Student: The target is a carrier domain-containing protein from Hyphomicrobiales: MGRNDEQVKIRGFRIEPGEIAARLLEHPAVGDAVVVAREDGRGEQRLVAYVVAPEAEESDLAGGLRAHLSARLPDYMVPSAFVRLARLPLTVNGKVDRNALAAPDDEAYAHRAYAPPQGEIETALATIWAELLGVERIGRHDNFFELGGHSLLAVQLMSRLWQAQGVELPLMTVFAKPILAALAHEISITLLEQAFERDELQKLLSLGA

The starting antibody Fv, numbered sequentially along each chain, is: VH: EVQLQESGPSLVKPSQTLSLTCSVTGDSSIFGVWSWIRKFPGNKLEYMGYILRSGKTGYHPSLKSRISITRDTSKNQYYLQLNSVTTEDTATYYCARNGTEYWGQGTSVTVSS VL: DIVLTQSPATLSVTPGDSVSLSCRASQSVLKDLHWYQQKSHESPRLLIKYASTLESGIPSRFSGSGSGTDFTLSINSVETEDFGMYFCQQVLQKLPTFGGGTKLEIK

Folding the sequences together gives this model.
């Protein structure tokens, strides 16, 4: 239980950066790691991982670490950026010197290949995201907050989903599942629950078995 | 090609209940926010309330004590019931899907003795 | 409750003129404002979604702008078929209420 006092709060979630660092250390290429919350240029808190990975391949590090963490942690705990260091900077006391950690540049973010939205719900959601974020092309693997989303835009997203689909999701759902395809999946489940009684859903599911 | 059509009486006496039906045809009747809206003789619009397929409703606060919106999912129909009507309820009544061009043609209802 | 105040109440113009209709909200509605046209004996027609997005099939002489509390519908070179009522509607809340309307009429 030894990390409770080091929690940070990002988009309403209480997050233990030490848990994220522990998962990073499980990756064979990672020799050391620290995770911090940093304010981005829009005033939003973001998780940034600083890793010592002396034998990792340069071109795949951020993508590989993101995939590793995504398999082990909820989406909201996965850092937005990964910065490779030769060593963690230390204070004279031997503790990580957080003031010496540089802000990530644009190359510290993993790039995802474009995949178009699939199906009616993903397409409708992508249209709303494009309008709110001012982005022409939204892929199914895109992250709302990585594209410039923030708390006020998340409120607008919920309002637009209500008006378009009659779906009511907790605001926290966007923060927990910020990937377009994942959020669209939650919307689909909610719409099915609204359209069918529980007994009807059980019958439909049993016929598919 | 969703189409909405209102039906019901054109004349209702004061203190009675106004009952209207919205019939929906086309390929999209399960999802969305389905609403009742009225236009008064002075060209004012009032959003009366909505219903979802689940049966969940929301009503304008000024109507909350006398309005009921219901639906029959097997018939793709939505119903408005407005109790204890007065002459101030004289209006053209529309059903619509929120945020779309899908509006019914409207039905004119006069409340008079 | 969010109150939408439209001005002017009536706007008299000659075909070919360009006009602007105002809608002011009592509190911020962000960009969550729609514009409708209603001609005599017709149902309301959606023109503009979310302050500035032109609905499919609506002529490009219509445009919308604004955010927060102040919104404008602009009609560039009014045509004879444009005369009628214009309503704004806030869509931030679950009950998406209307403004009082502006009548656009021939001078």

Tutor: All structures and binding outcomes here are computed predictions, with no assay behind them.

Student: Heavy-chain Gly99, in CDR-H3, has no stable contact with the target. What does G99N do?

Tutor: The mutant ranks about level with the starting design, which remains the current lead. Asn99 lies against target Gln163 and hydrogen-bonds to it. That glutamine already has several partners, so another may add little.

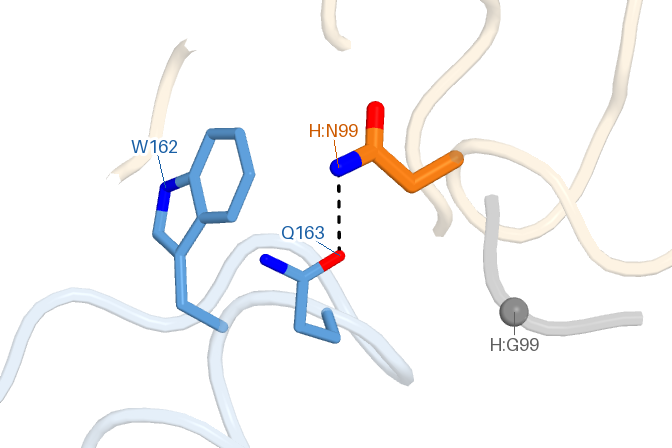
Heavy-chain G99N near target Trp162 and Gln163, with the old side chain gray, the new one orange and target residues blue. Here and below, any dashes link polar atoms that lie close in one sampled model; a bond that most other predictions lack is treated as absent in the text.

Student: What about heavy-chain S29R with light-chain Q93T? Ser29 has no lasting contact, and Gln93 makes a backbone hydrogen bond to target Gln163.

Tutor: This pair is predicted to bind more tightly and becomes the current lead. Thr93 keeps the backbone bond, while Arg29 only grazes target Glu120. Charge attraction might help, but the contacts explain little, and neither substitution can be credited alone.

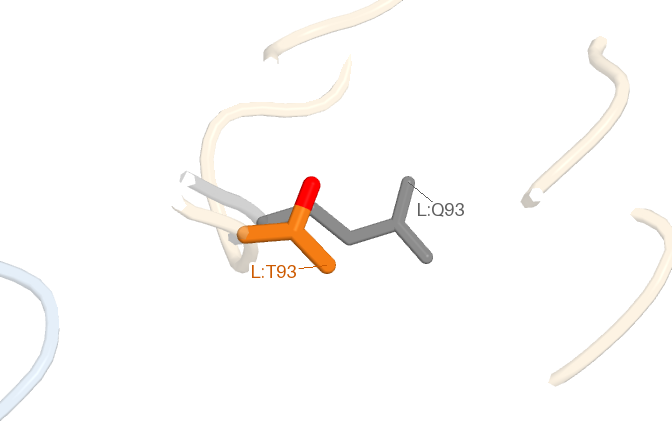
Light-chain Q93T, with no target residue near enough to draw.

Student: Heavy-chain Gly99 now brushes target Gln163. How does G99N fare in this background?

Tutor: It ranks lower and is dropped. Asn99 bonds to Gln163, but heavy-chain Asn98 and light-chain Thr93 lose their bonds to that residue, and light-chain Leu92 loses its backbone bond to target Ser159. The newcomer seems to displace existing partners.

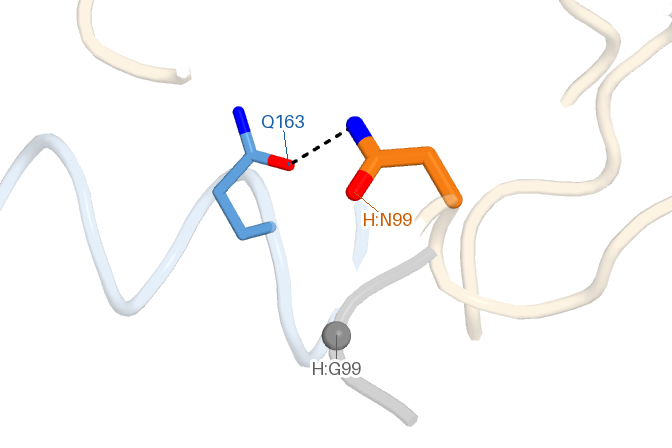
Heavy-chain G99N beside target Gln163.

Student: Suppose that glycine takes the smaller G99S, together with light-chain V91T. Val91 rests against target Gln163 and makes backbone bonds to it and to Ser159.

Tutor: The ranking hardly moves, so the current lead stays. Thr91, similar in shape to valine, keeps those contacts, and Ser99 only skims Gln163. Heavy-chain Asn98 trades its Gln163 bond for contact with target Ala164.

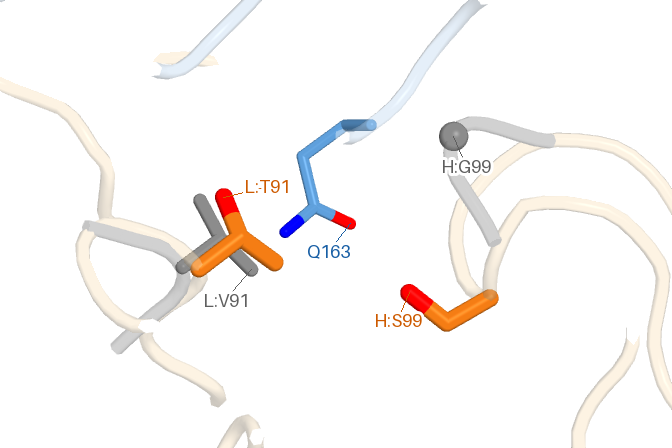
Light-chain V91T and heavy-chain G99S around target Gln163.

Student: Heavy-chain Asn98 hydrogen-bonds to target Gln163 in the current lead. What happens with N98S alone?

Tutor: Predicted binding is essentially unchanged, and the mutant is not kept. The shorter serine scarcely reaches Gln163, which suggests that this hydrogen bond is dispensable.

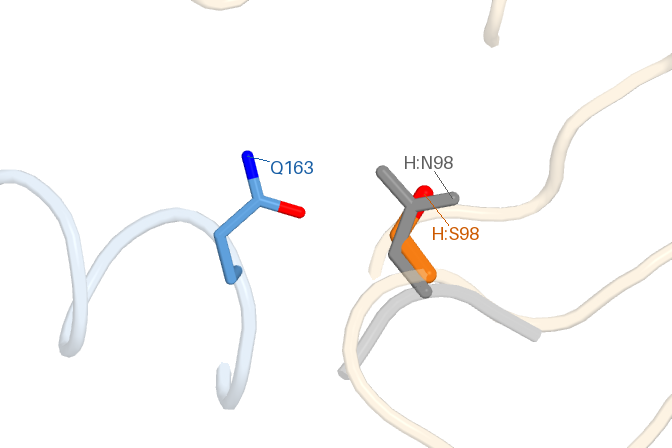
Heavy-chain N98S next to target Gln163.

Student: How about heavy-chain F31Y with light-chain V91H/K94N? Phe31 sits on target Leu191, and Val91 contacts Ser159 and Gln163. Lys94 lies against target Trp162 and Glu168, forming a salt bridge with the latter.

Tutor: It ranks about the same, leaving the current lead in place. Tyr31 adds target Gln165, His91 keeps valine's contacts, and Asn94 stays on Trp162 with a hydrogen bond replacing the salt bridge. Heavy-chain Ile30 and Leu52 gain packing along target residues 194 to 196, while heavy-chain Asn98 and light-chain Thr93 lose their Gln163 bonds. Gains and losses may cancel.

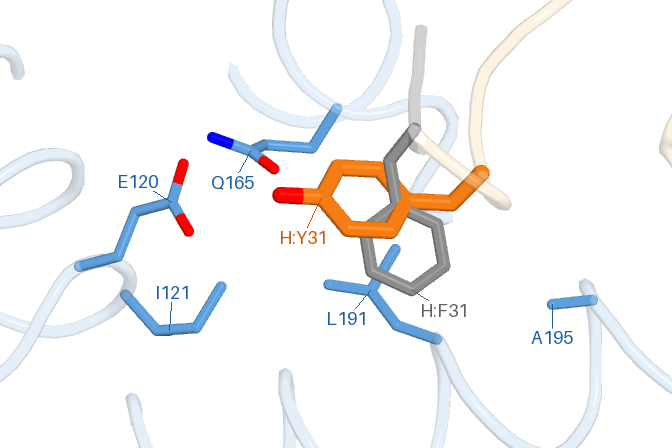
Heavy-chain F31Y among target Glu120, Ile121, Gln165, Leu191 and Ala195.

Student: Heavy-chain Tyr50, in CDR-H2, lies against target Trp162. What does Y50E do?

Tutor: The mutant is predicted to bind far more weakly and is rejected. No reliable complex emerges, so there are no new contacts to read. Glutamate probably fails because it replaces an aromatic surface with a charge beside the tryptophan ring.

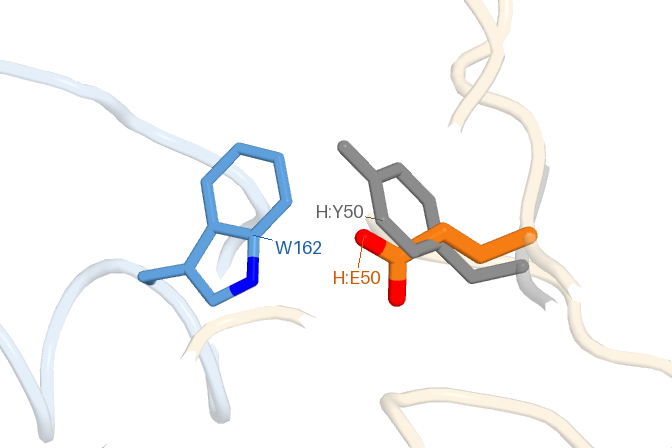
Heavy-chain Y50E with target Trp162.

Student: And heavy-chain G32Y with light-chain K94S? Gly32 bonds backbone to backbone with target Gln165, and Lys94 has its Trp162 contact and Glu168 salt bridge.

Tutor: That combination ranks lower and is set aside. Tyr32 loses the backbone bond and just grazes target Ala164, perhaps because its bulk prevents close approach. Ser94 keeps Trp162 but no longer reaches Glu168. Either loss could be responsible.

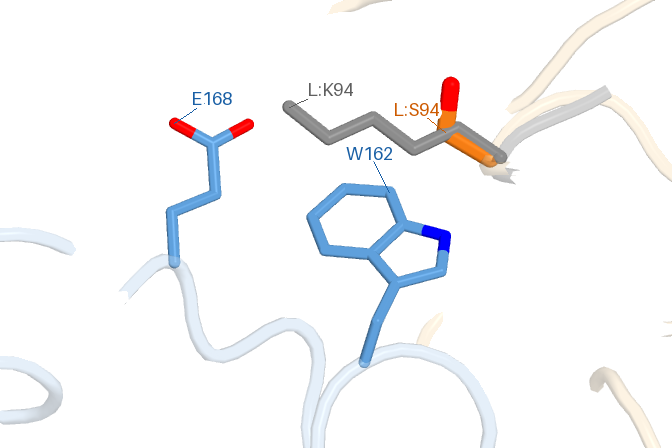
Light-chain K94S near target Trp162 and Glu168.

Student: Heavy-chain Leu52 contacts target Trp162 and Gly166, and light-chain Tyr50 lies along target Arg160. What if they take L52E and Y50F, respectively?

Tutor: The prediction is weaker binding, so neither is kept. Phe50 preserves the Arg160 contact. Glu52 packs against Trp162 and hydrogen-bonds to it, but sits close to target Glu168, making repulsion a plausible cause. Light-chain Val91 also loses its backbone bond to target Ser159.

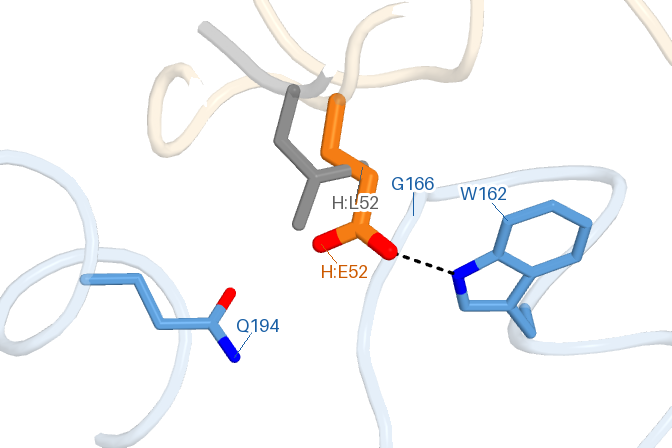
Heavy-chain L52E among target Trp162, Gly166 and Gln194.

Student: Consider heavy-chain N98P with light-chain D32L/S52N. Asn98 hydrogen-bonds to target Gln163, Asp32 does so to target Ser159, and Ser52 makes no persistent contact.

Tutor: This mutant ranks higher, and all three substitutions enter the current lead. Leu32 packs against target Gln156 and Ser159, Pro98 only brushes Gln163, and Asn52 stays clear. Heavy-chain Phe31 and Arg53 gain target Ala195, and Arg53 forms a salt bridge with target Glu200. The new packing and charge pairing apparently outweigh the loss of the Leu152 contact from light-chain Leu30 and of backbone bonds from light-chain Val91 and Leu92. No single substitution can take the credit.

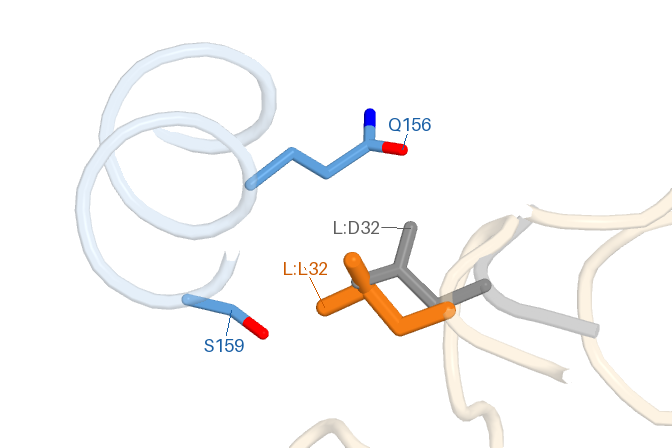
Light-chain D32L against target Gln156 and Ser159.

Student: Heavy-chain Arg53 now has that salt bridge, plus packing and a hydrogen bond to the backbone of target Ala195. Light-chain Leu32 covers target Gln156 and Ser159. What about R53Y and L32V at those positions?

Tutor: They are predicted to bind more weakly together, and the current lead stands. Tyr53 holds no stable contact, and the shorter Val32 hardly reaches its partners. Heavy-chain Phe31 also loses target Ala195, and heavy-chain Gly32 and Ser54 lose bonds to target Gln165 and Gln194. A few contacts form elsewhere, but seemingly cannot replace arginine's charge and leucine's reach.

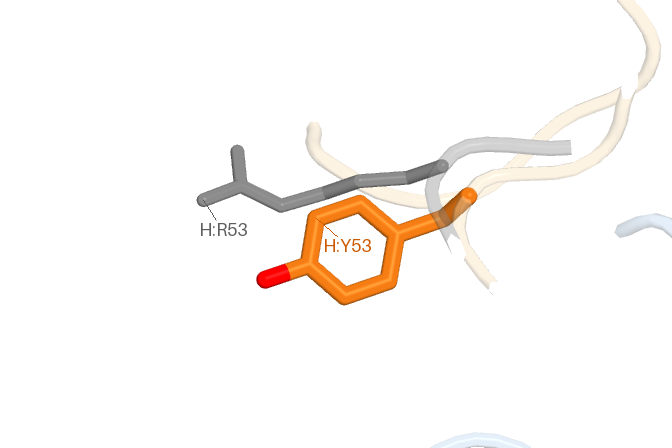
Heavy-chain R53Y, with no target residue within drawing range.

Student: Heavy-chain Gly99 still only grazes target Gln163. What does G99N do beside Pro98?

Tutor: Here it ranks higher and joins the current lead. Asn99 again packs against Gln163 and hydrogen-bonds to it. With Asn98 gone, it may fill a vacancy instead of competing, although the background differs in other ways too. The same substitution has thus been neutral, harmful and helpful in different settings.

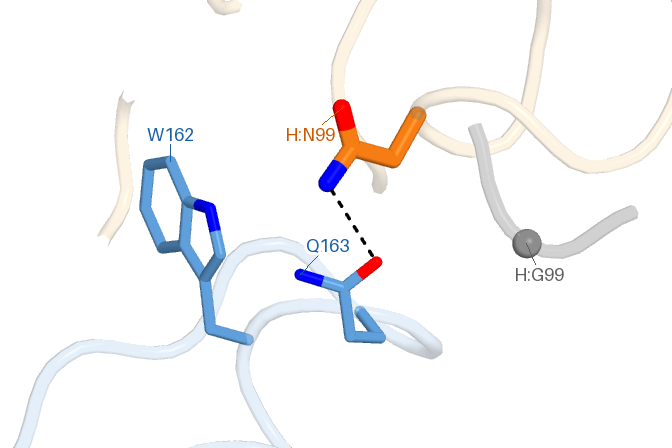
Heavy-chain G99N close to target Trp162 and Gln163.

Student: Light-chain Leu32 rests on target Gln156 and Ser159. How does L32R fare?

Tutor: It ranks far lower and is discarded, with no dependable docking arrangement. A long, positive side chain may fit poorly against this helix, especially near target Arg160.

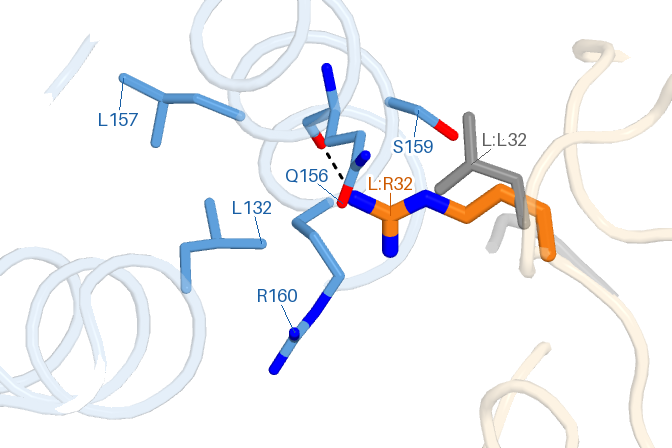
Light-chain L32R with target Leu132, Gln156, Leu157, Ser159 and Arg160.

Student: What about light-chain L32Y at that same site, with heavy-chain F31L/L52I? Phe31 covers target Leu191 and Ala195, and Leu52 touches target Trp162 and Gln194.

Tutor: The mutant is predicted to bind much more weakly and is not adopted. The model cannot place it with confidence, so the cause is unresolved. All three positions stay largely hydrophobic, which hints that shape matters too.

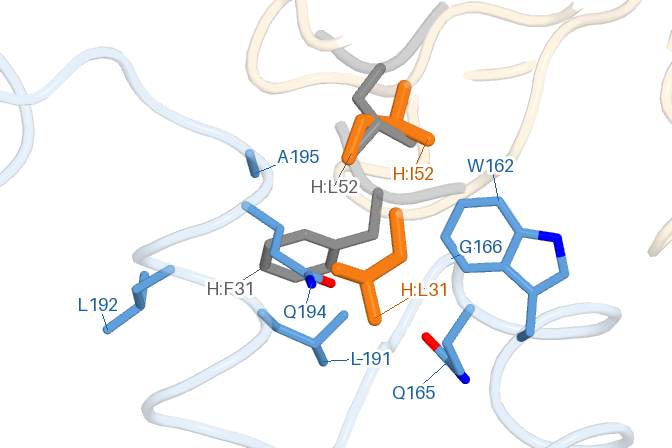
Heavy-chain F31L/L52I overlaid on the current lead's pose, near target Trp162, Leu191, Gln194 and Ala195.

Student: And heavy-chain F31L with light-chain L32N? Phe31 starts on target Leu191 and Ala195, and Leu32 on target Gln156 and Ser159.

Tutor: This ranks far below the current lead and is dropped. Leu31 keeps Leu191 but loses Ala195, and Asn32 makes only glancing contact. Heavy-chain Ile30 and Arg53 lose target Phe196, and heavy-chain Leu52 loses target Gln194. Packing appears to loosen at both sites, though the blame cannot be divided.

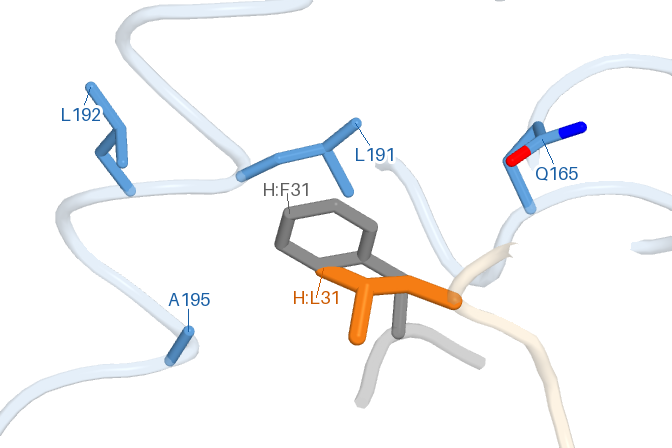
Heavy-chain F31L among target Gln165, Leu191, Leu192 and Ala195.

Student: Which design is best overall?

Tutor: The one carrying heavy-chain S29R/N98P/G99N and light-chain D32L/S52N/Q93T. It ranks far higher than the start, with moderate confidence in its predicted interface. Its sequence is: VH: EVQLQESGPSLVKPSQTLSLTCSVTGDSRIFGVWSWIRKFPGNKLEYMGYILRSGKTGYHPSLKSRISITRDTSKNQYYLQLNSVTTEDTATYYCARPNTEYWGQGTSVTVSS VL: DIVLTQSPATLSVTPGDSVSLSCRASQSVLKLLHWYQQKSHESPRLLIKYANTLESGIPSRFSGSGSGTDFTLSINSVETEDFGMYFCQQVLTKLPTFGGGTKLEIK

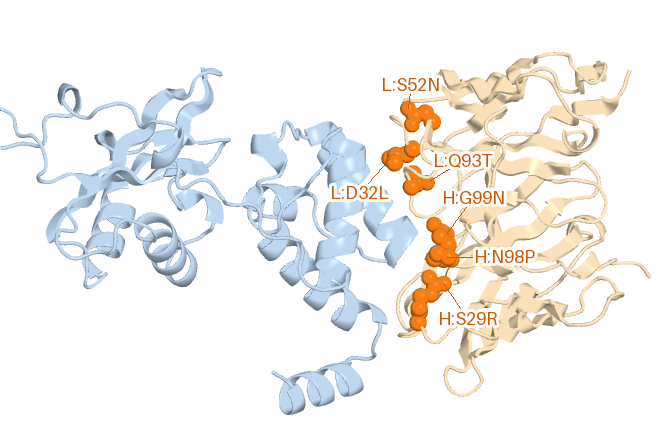
The whole final complex, with the target pale blue, the binder pale orange and side chains that differ from the start as orange spheres.

Student: So what does this target want from a binder?

Tutor: The predictions favor surrounding target Trp162 with an aromatic at heavy-chain 50 and a leucine at heavy-chain 52, while lysines at heavy-chain 56 and light-chain 94 pair with target Glu168. On the same helix, they favor leucine at light-chain 32 against Gln156 and Ser159, and asparagine at heavy-chain 99 for Gln163, but only in the background containing Pro98. Glycine at heavy-chain 32 suits the backbone bond to target Gln165.

Along target residues 191 to 200, they favor an aromatic at heavy-chain 31 over Leu191 and Ala195, and arginine at heavy-chain 53 reaching Glu200.

The clearest things to avoid are glutamate at heavy-chain 50 and arginine at light-chain 32. Evidence from combined substitutions also argues against an acid near target Glu168, bulk at heavy-chain 32, and smaller side chains at heavy-chain 31 or 53 or light-chain 32. An extra hydrogen bond to target Gln163 is no guarantee of better predicted binding.